Student: How does a binder grip a site where charged side chains and histidines mingle with hydrophobic ones, and a neighbouring strand offers backbone hydrogen bonds? That is the problem posed by a DUF2634 domain-containing protein from Eubacteriales.

The target is: MQDIKFDFNNSIIIKNNDVIKIEDNEQILQNIKIEMLTNEGDVFYDLEFGYSLYDFLHREINEMLIHEIRHRIITKLSRRPYVDSSSINIQSKQKTDKLIFNVRFYINEYFSEITLLLDRVKVEVI

The starting nanobody is: QVQLQESGGGLVQAGGSLRLSCAVSGSNFSLADFGWYRQAPGKQREFVASILINDKPLYRDSVKGRFTISRDNAKNTVYLQMNSLKPEDTAVYYCNAFVYTSSDEWDARIYWGQGTQVTVSS

The predicted pose of the binder on its target:
């Protein structure tokens, strides 16, 4: 089992006590997924890191909530210089008490896709 | 094809005001979400303000009370009124639109303008 640590300011991964520069799209994508599961303020050296998606749990599911969540995704994803902000596309769907967001974008020249699932109690990132 | 064009930027002294405009074409303006973002050199792009489909405004905490976002459906234009400007507001300001790309109401795409420079001198 590998120990993986991220340094988001310097694009560095620590893996099994080795320092690795984040240079491929898979590692960048994993870093984005970790941010999606992080609350703003929890990373002391970057207080704006984190999507704070847990803020949306327990809110009434309606069209406005979907717009607010999409807005949050765009806001945070657009901060990343290696993400092509013009390529961002979000498909959203409501199923009963679950919201599903399929987020598509390019990291440099590589196509990437993340699925967010939100319900009343949890956030899942696939 | 959706196009966004910012205007209204410029040089202003601290404490002054500017109004940014974002002219939007090629979309159903009344059914889109719009936003203003900014980026200073060497910094990440950051959210400033947005106006969602029911005219609900959202603001970054550091601009609340100083900036006002609005839109004019007749002119297909989004505005950002910026008052009490500070040197830290210096950046290129971009507008964006989140717009449906198909008859599937759930499939939507973001579009960005090219930006307008705002410089606030001390």
């Amino acid at each position: 089992m590998q120990d993986i640590k991220f340094d988001f300011n310097n694009s560095i991964i620590i893996k099994n006590n080795d320092v690795i520069k984040i240079e491929d799209n898979e590692q960048i994508l994993q870093n984005i997924k970790i941010e999606m599961l992080t609350n703003e303020g929890d990373v002391f050296y970057d207080l704006e890191f984190g999507y704070s998606l847990y803020d949306f749990l327990h809110r009434e599911i309606n069209e406005m909530l979907i717009h607010e969540i999409r807005h949050r995704i765009i806001t945070k994803l657009s901060r990343r210089p290696y993400v092509d902000s013009s390529s961002i596309n979000i498909q959203s769907k409501q199923k009963t008490d679950k919201l599903i967001f399929n987020v598509r974008f390019y990291i440099n020249e590589y196509f990437s896709e993340i699925t967010l699932l939100l319900d009343r109690v949890k956030v899942e990132v696939i | 094809q959706v196009q966004l064009q910012e205007s209204g930027g410029g040089l202003v002294q601290a404490g002054g005001s500017l109004r940014l405009s974002c002219a939007v074409s090629g979309s159903n303006f009344s059914l889109a979400d719009f936003g203003w973002y900014r980026q200073a050199p060497g910094k990440q792009r950051e959210f400033v303000a947005s106006i969602l489909i029911n005219d609900k405004p959202l603001y970054r905490d550091s601009v609340k009370g100083r900036f006002t976002i609005s839109r004019d459906n007749a002119k297909n234009t989004v505005y950002l009124q910026m008052n009490s400007l500070k040197p830290e507001d210096t950046a290129v300001y971009y507008c964006n639109a989140f717009v449906y790309t198909s008859s599937d109401e759930w499939d939507a795409r973001i579009y960005w303008g090219q930006g307008t420079q705002v410089t606030v001198s001390s």

Tutor: It has to match shape and polarity together. Numbering runs sequentially along each chain, without an antibody scheme. All structures and binding effects here are inferred by computation, not measured.

Student: Call the best design so far the template. Binder F98, in CDR3, rests against target R70, I74 and I90. If the template acquires F98L, which way does binding move?

Tutor: Upward, the prediction says, so the replacement is kept. Leucine retains target R70 and I74 but gives up I90, while binder A108 gains contact with target R70, and binder S50 settles against target H71. The smaller side chain may let its surroundings fit more closely.

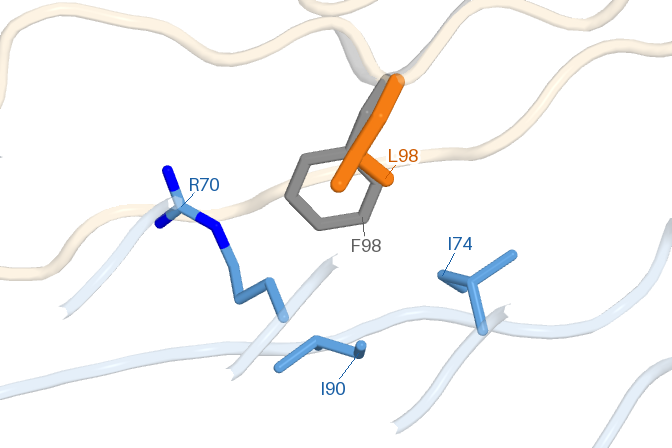
F98L is shown with the old side chain gray, the new one orange, and target R70, I74 and I90 blue. Each close-up shows one of several predicted models, with close polar atoms joined by dashes; the description keeps to bonds found in a majority of the models.

Student: Binder D104, in CDR3, makes no lasting target contact. How would D104E fare against the template?

Tutor: It is predicted to be on par, and the template stays. Glutamate finds no steady partner either, so lengthening this acid probably changes little.

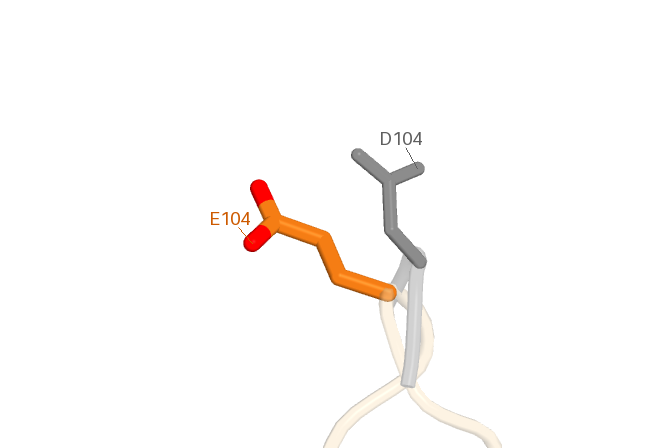
D104E is shown with no target residue near enough to draw.

Student: Binder A108, in CDR3, touches target R70 and hydrogen-bonds through its backbone to target N89 and I90. Is A108R predicted to be an improvement?

Tutor: No, a large setback, so alanine stays. The complex cannot be placed reliably, leaving no new contacts to read. A long, positive side chain might crowd or repel target R70.

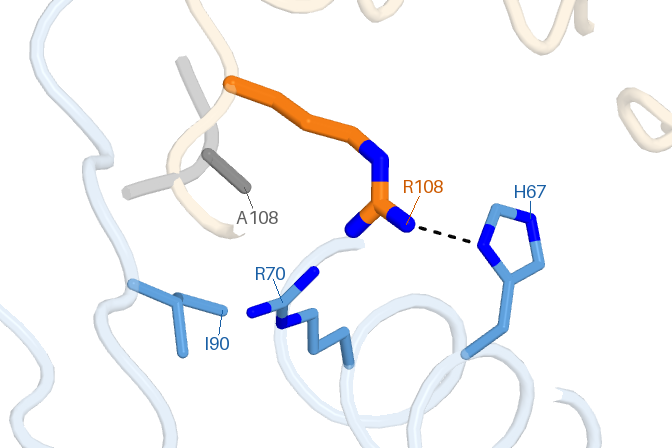
A108R is shown with target H67, R70 and I90.

Student: Binder L52, in CDR2, lies against target M64, E68 and H71. Does L52V weaken or strengthen binding?

Tutor: It greatly weakens predicted binding and is dropped. No dependable arrangement emerges. Valine is shorter and branches nearer the backbone, so it may fail to cover this stretch of helix.

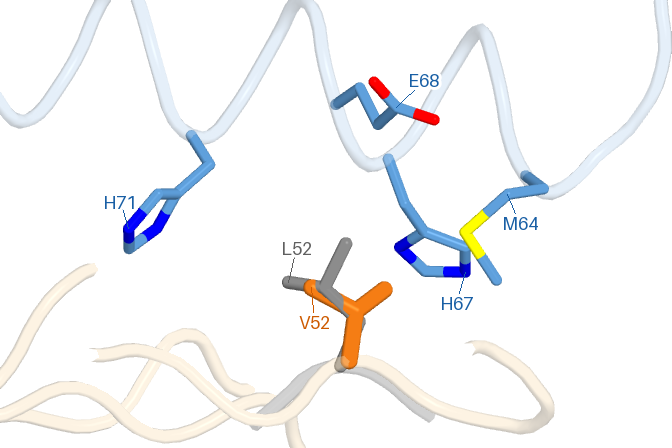
L52V is shown with target M64, H67, E68 and H71.

Student: In CDR3, binder Y100 touches target H67, and binder W106 pairs backbones with target S92. I need something at least as good as the template. Does Y100E/W106I clear that bar?

Tutor: Yes, it is predicted to surpass it and becomes the template. Binder E100 forms a salt bridge with target R70, despite the like charge of target E63 nearby, and I106 keeps the backbone bond. Among other shifts, binder I110 gains a backbone bond to target I88, and binder I53 reaches target E63. The charge pair and extended strand pairing plausibly help, but neither replacement can be credited alone.

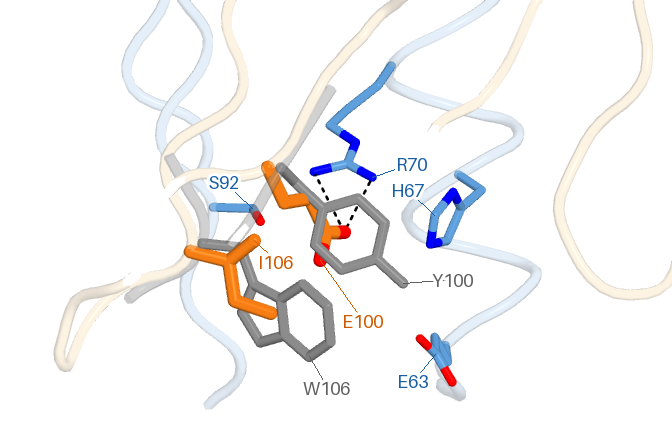
Y100E/W106I is shown with target E63, H67, R70 and S92.

Student: Binder E105, in CDR3, hydrogen-bonds to target Q91 and forms a salt bridge with target K93. Does E105W push affinity up or down?

Tutor: Down, as computed, so glutamate stays. Tryptophan spreads over target Q91, S92, K93, I100 and N102 but loses both polar interactions. In this template, the wider contact apparently does not repay that loss.

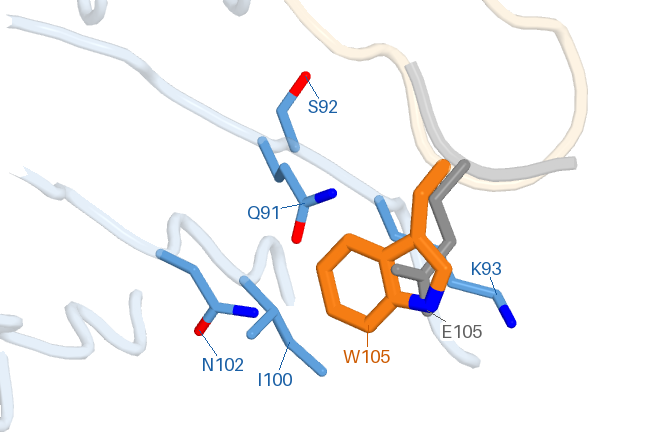
E105W is shown with target Q91, S92, K93, I100 and N102.

Student: Binder K56, in CDR2, touches target M64 and pairs with target E68, though it lies near the target's positive R59. Binder A108 still sits by target R70 and bonds to the strand. If the template acquires K56G/A108Q, where does binding go?

Tutor: Far downward in the prediction, and the pair is discarded. There is no trustworthy bound structure. Glycine cannot make the salt bridge, and glutamine may crowd the strand pairing, but this step cannot separate the two.

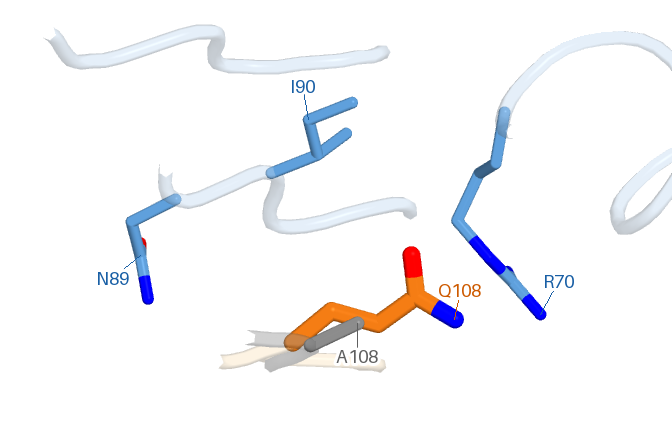
A108Q is shown with target R70, N89 and I90.

Student: Binder E100 has its salt bridge with target R70, which binder A108 also touches. How would E100W/A108L fare?

Tutor: It is expected to do far worse, so the template stands. The binder's placement is too uncertain to assign contacts. Removing the acid while adding bulk at both positions around one arginine is a plausible cause.

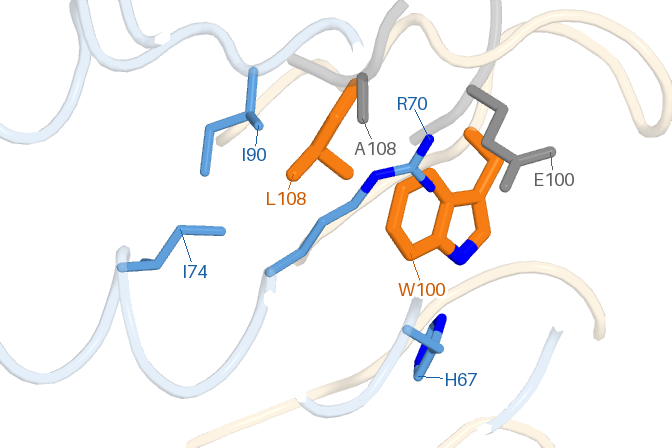
E100W/A108L is shown with target H67, R70, I74 and I90.

Student: Binder F34, in CDR1, has no stable target contact. Binder I110, in CDR3, touches target I74, S86 and I88, pairing backbones with I88. Is F34M/I110V predicted to be an improvement?

Tutor: Yes, and both replacements carry forward. Valine lets go of target S86 but keeps the hydrophobic contacts and backbone bond, while methionine stays off the interface. Binder E100 also no longer sits close to target E63, which might ease repulsion. The contacts do not clearly explain the gain or say which replacement supplies it.

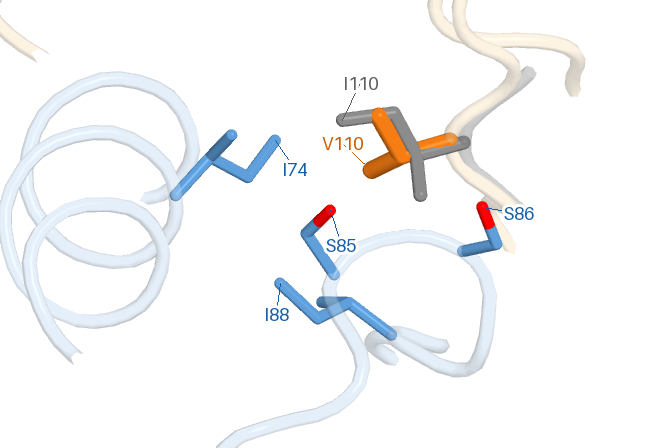
I110V is shown with target I74, S85, S86 and I88.

Student: Binder A108 now has just its backbone bonds to target N89 and I90. Does A108L alone weaken or strengthen binding?

Tutor: It weakens modelled binding, so alanine remains. Leucine keeps those bonds and reaches target R70, but binder L98 loses touch with that arginine, and binder E105 no longer nestles against target K93. Extra bulk here seems to disturb the neighbours' fit.

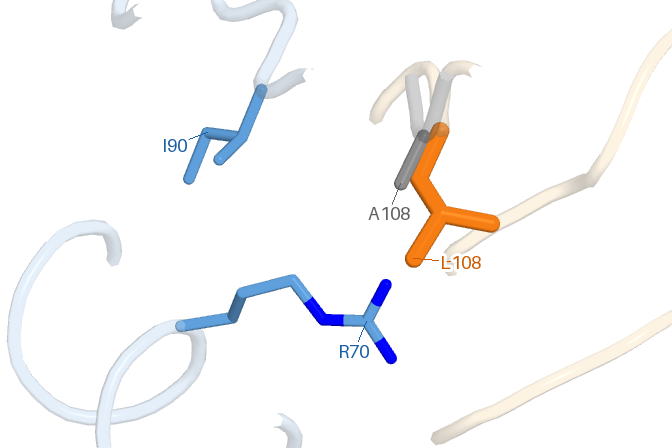
A108L is shown with target R70 and I90.

Student: Binder L31, in CDR1, has no regular partner on the target. Is L31V at least as good as the template?

Tutor: Yes, it is predicted to match it, though the template is unchanged. Valine also makes no steady contact, which probably explains the indifference.

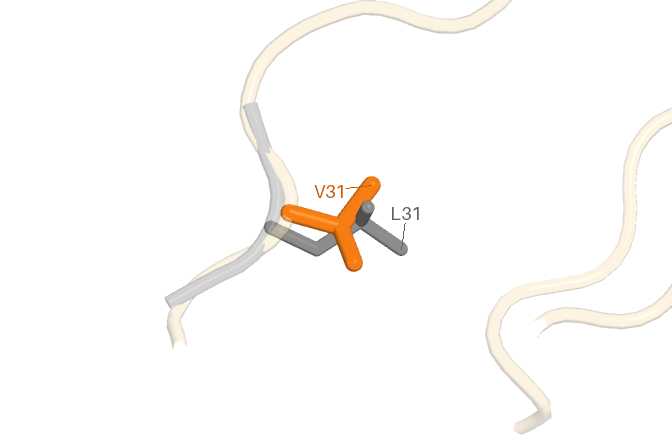
L31V is shown with no target residue near enough to draw.

Student: Binder I53, in CDR2, leans on target E63, M64 and H67, while binder A108 bonds to target N89 and I90. Would you say I53V/A108Q pushes affinity up or down?

Tutor: Sharply down, by prediction, and neither is kept. Valine retains only target H67. Glutamine hydrogen-bonds to target R70, but the backbone bond to target I90 disappears, as does binder E100's salt bridge. Glutamine may compete for the arginine while valine thins the helix contact, though their shares are unknown.

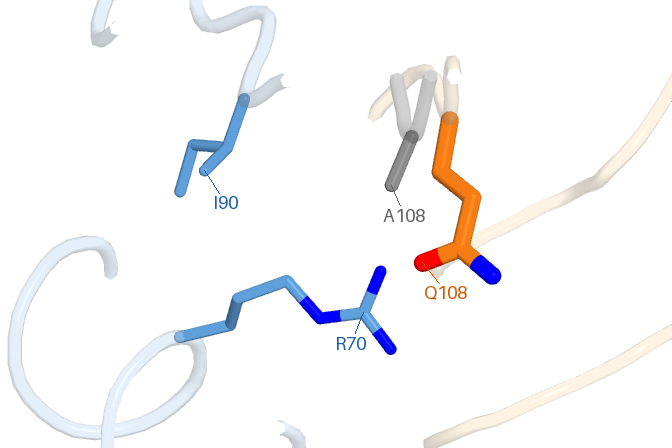
A108Q is shown with target R70 and I90.

Student: Binder E105 still engages target Q91 and K93, and binder I106 pairs backbones with target S92. Supposing the template acquires E105W/I106L, which way does binding move?

Tutor: Predicted binding stays about flat, and the template holds. Tryptophan again trades the polar interactions for broad contact, and leucine preserves the backbone bond. The trade evidently depends on context. Leucine might compensate, but the template has also changed since the step with E105W alone.

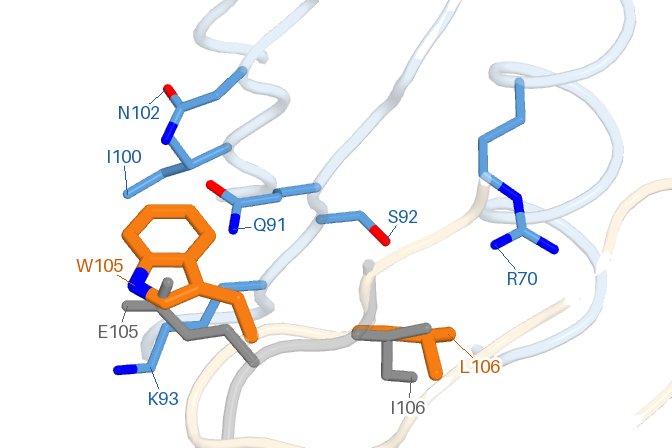
E105W/I106L is shown with target R70, Q91, S92, K93, I100 and N102.

Student: In CDR2, binder I53 touches target E63, M64 and H67, and binder L58 touches target H71. How would I53N/L58K fare?

Tutor: Worse than the template, as modelled, so it is set aside. Lysine exchanges target H71 for a salt bridge with target E68. Asparagine keeps only target H67, and binder K56 loses target M64. The new charge pair probably fails to offset the lost nonpolar contact, although neither replacement is isolated.

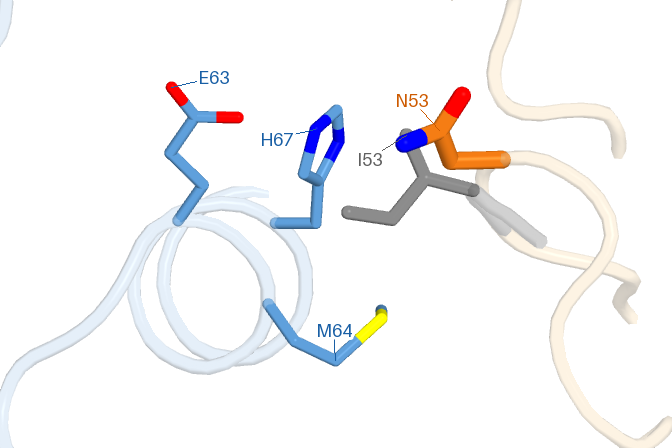
I53N is shown with target E63, M64 and H67.

Student: Binder D33, in CDR1, touches and hydrogen-bonds to target H67. Is D33I predicted to be an improvement?

Tutor: No, a setback, so aspartate stays. Isoleucine touches target H67, R70 and H71, but its side chain cannot hydrogen-bond. This cluster of histidines and arginine likely suits an acid better.

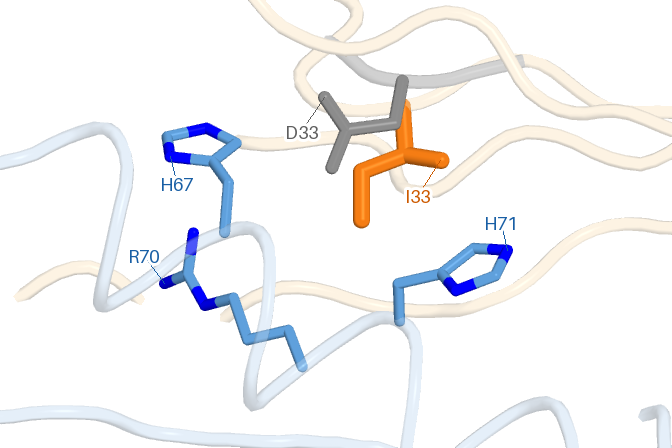
D33I is shown with target H67, R70 and H71.

Student: Which design comes out best overall?

Tutor: The one carrying F34M/F98L/Y100E/W106I/I110V. It is predicted to bind far better than the start, with a confidently modelled interface.

Its sequence is: QVQLQESGGGLVQAGGSLRLSCAVSGSNFSLADMGWYRQAPGKQREFVASILINDKPLYRDSVKGRFTISRDNAKNTVYLQMNSLKPEDTAVYYCNALVETSSDEIDARVYWGQGTQVTVSS

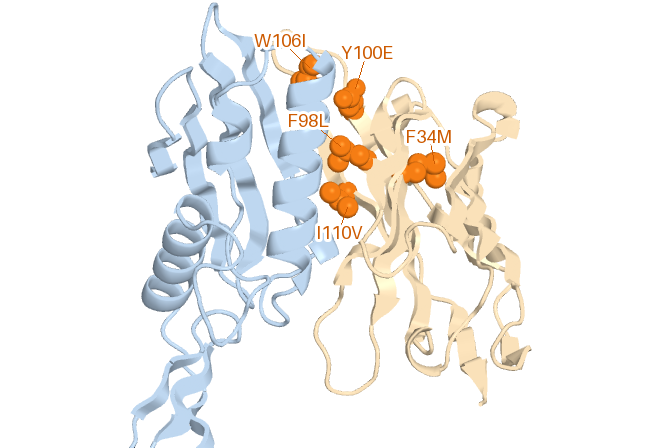
The whole final complex is shown with the target pale blue, the binder pale orange, and side chains that differ from the start as orange spheres.

Student: What does this target want from a binder?

Tutor: The predictions favor a CDR3 that pairs with the target's strand, with binder positions 106, 108 and 110 bonding to the backbones of target S92, I90 and I88. Beside target I74, they favor modest aliphatic side chains, as in binder L98 and V110. On the helix around target M64 and H67, they favor full-sized hydrophobic ones, as in binder L52 and I53, with binder L58 against target H71.

The favored design also places acids at binder 33, 100 and 105, facing target H67, R70 and K93, and binder K56 opposite target E68. Binder framework residues Y37, Q44, R45, F47, R60 and W112 complete the interface but are untested, and the evidence for binder 53, 56, 58, 100, 106 and 110 comes only from paired replacements.

The predictions disfavor shortening binder L52 or trading a matched polar interaction merely for wider contact. Above all, they favor keeping binder 108 small, since every variant that enlarges this alanine is computed to bind less well.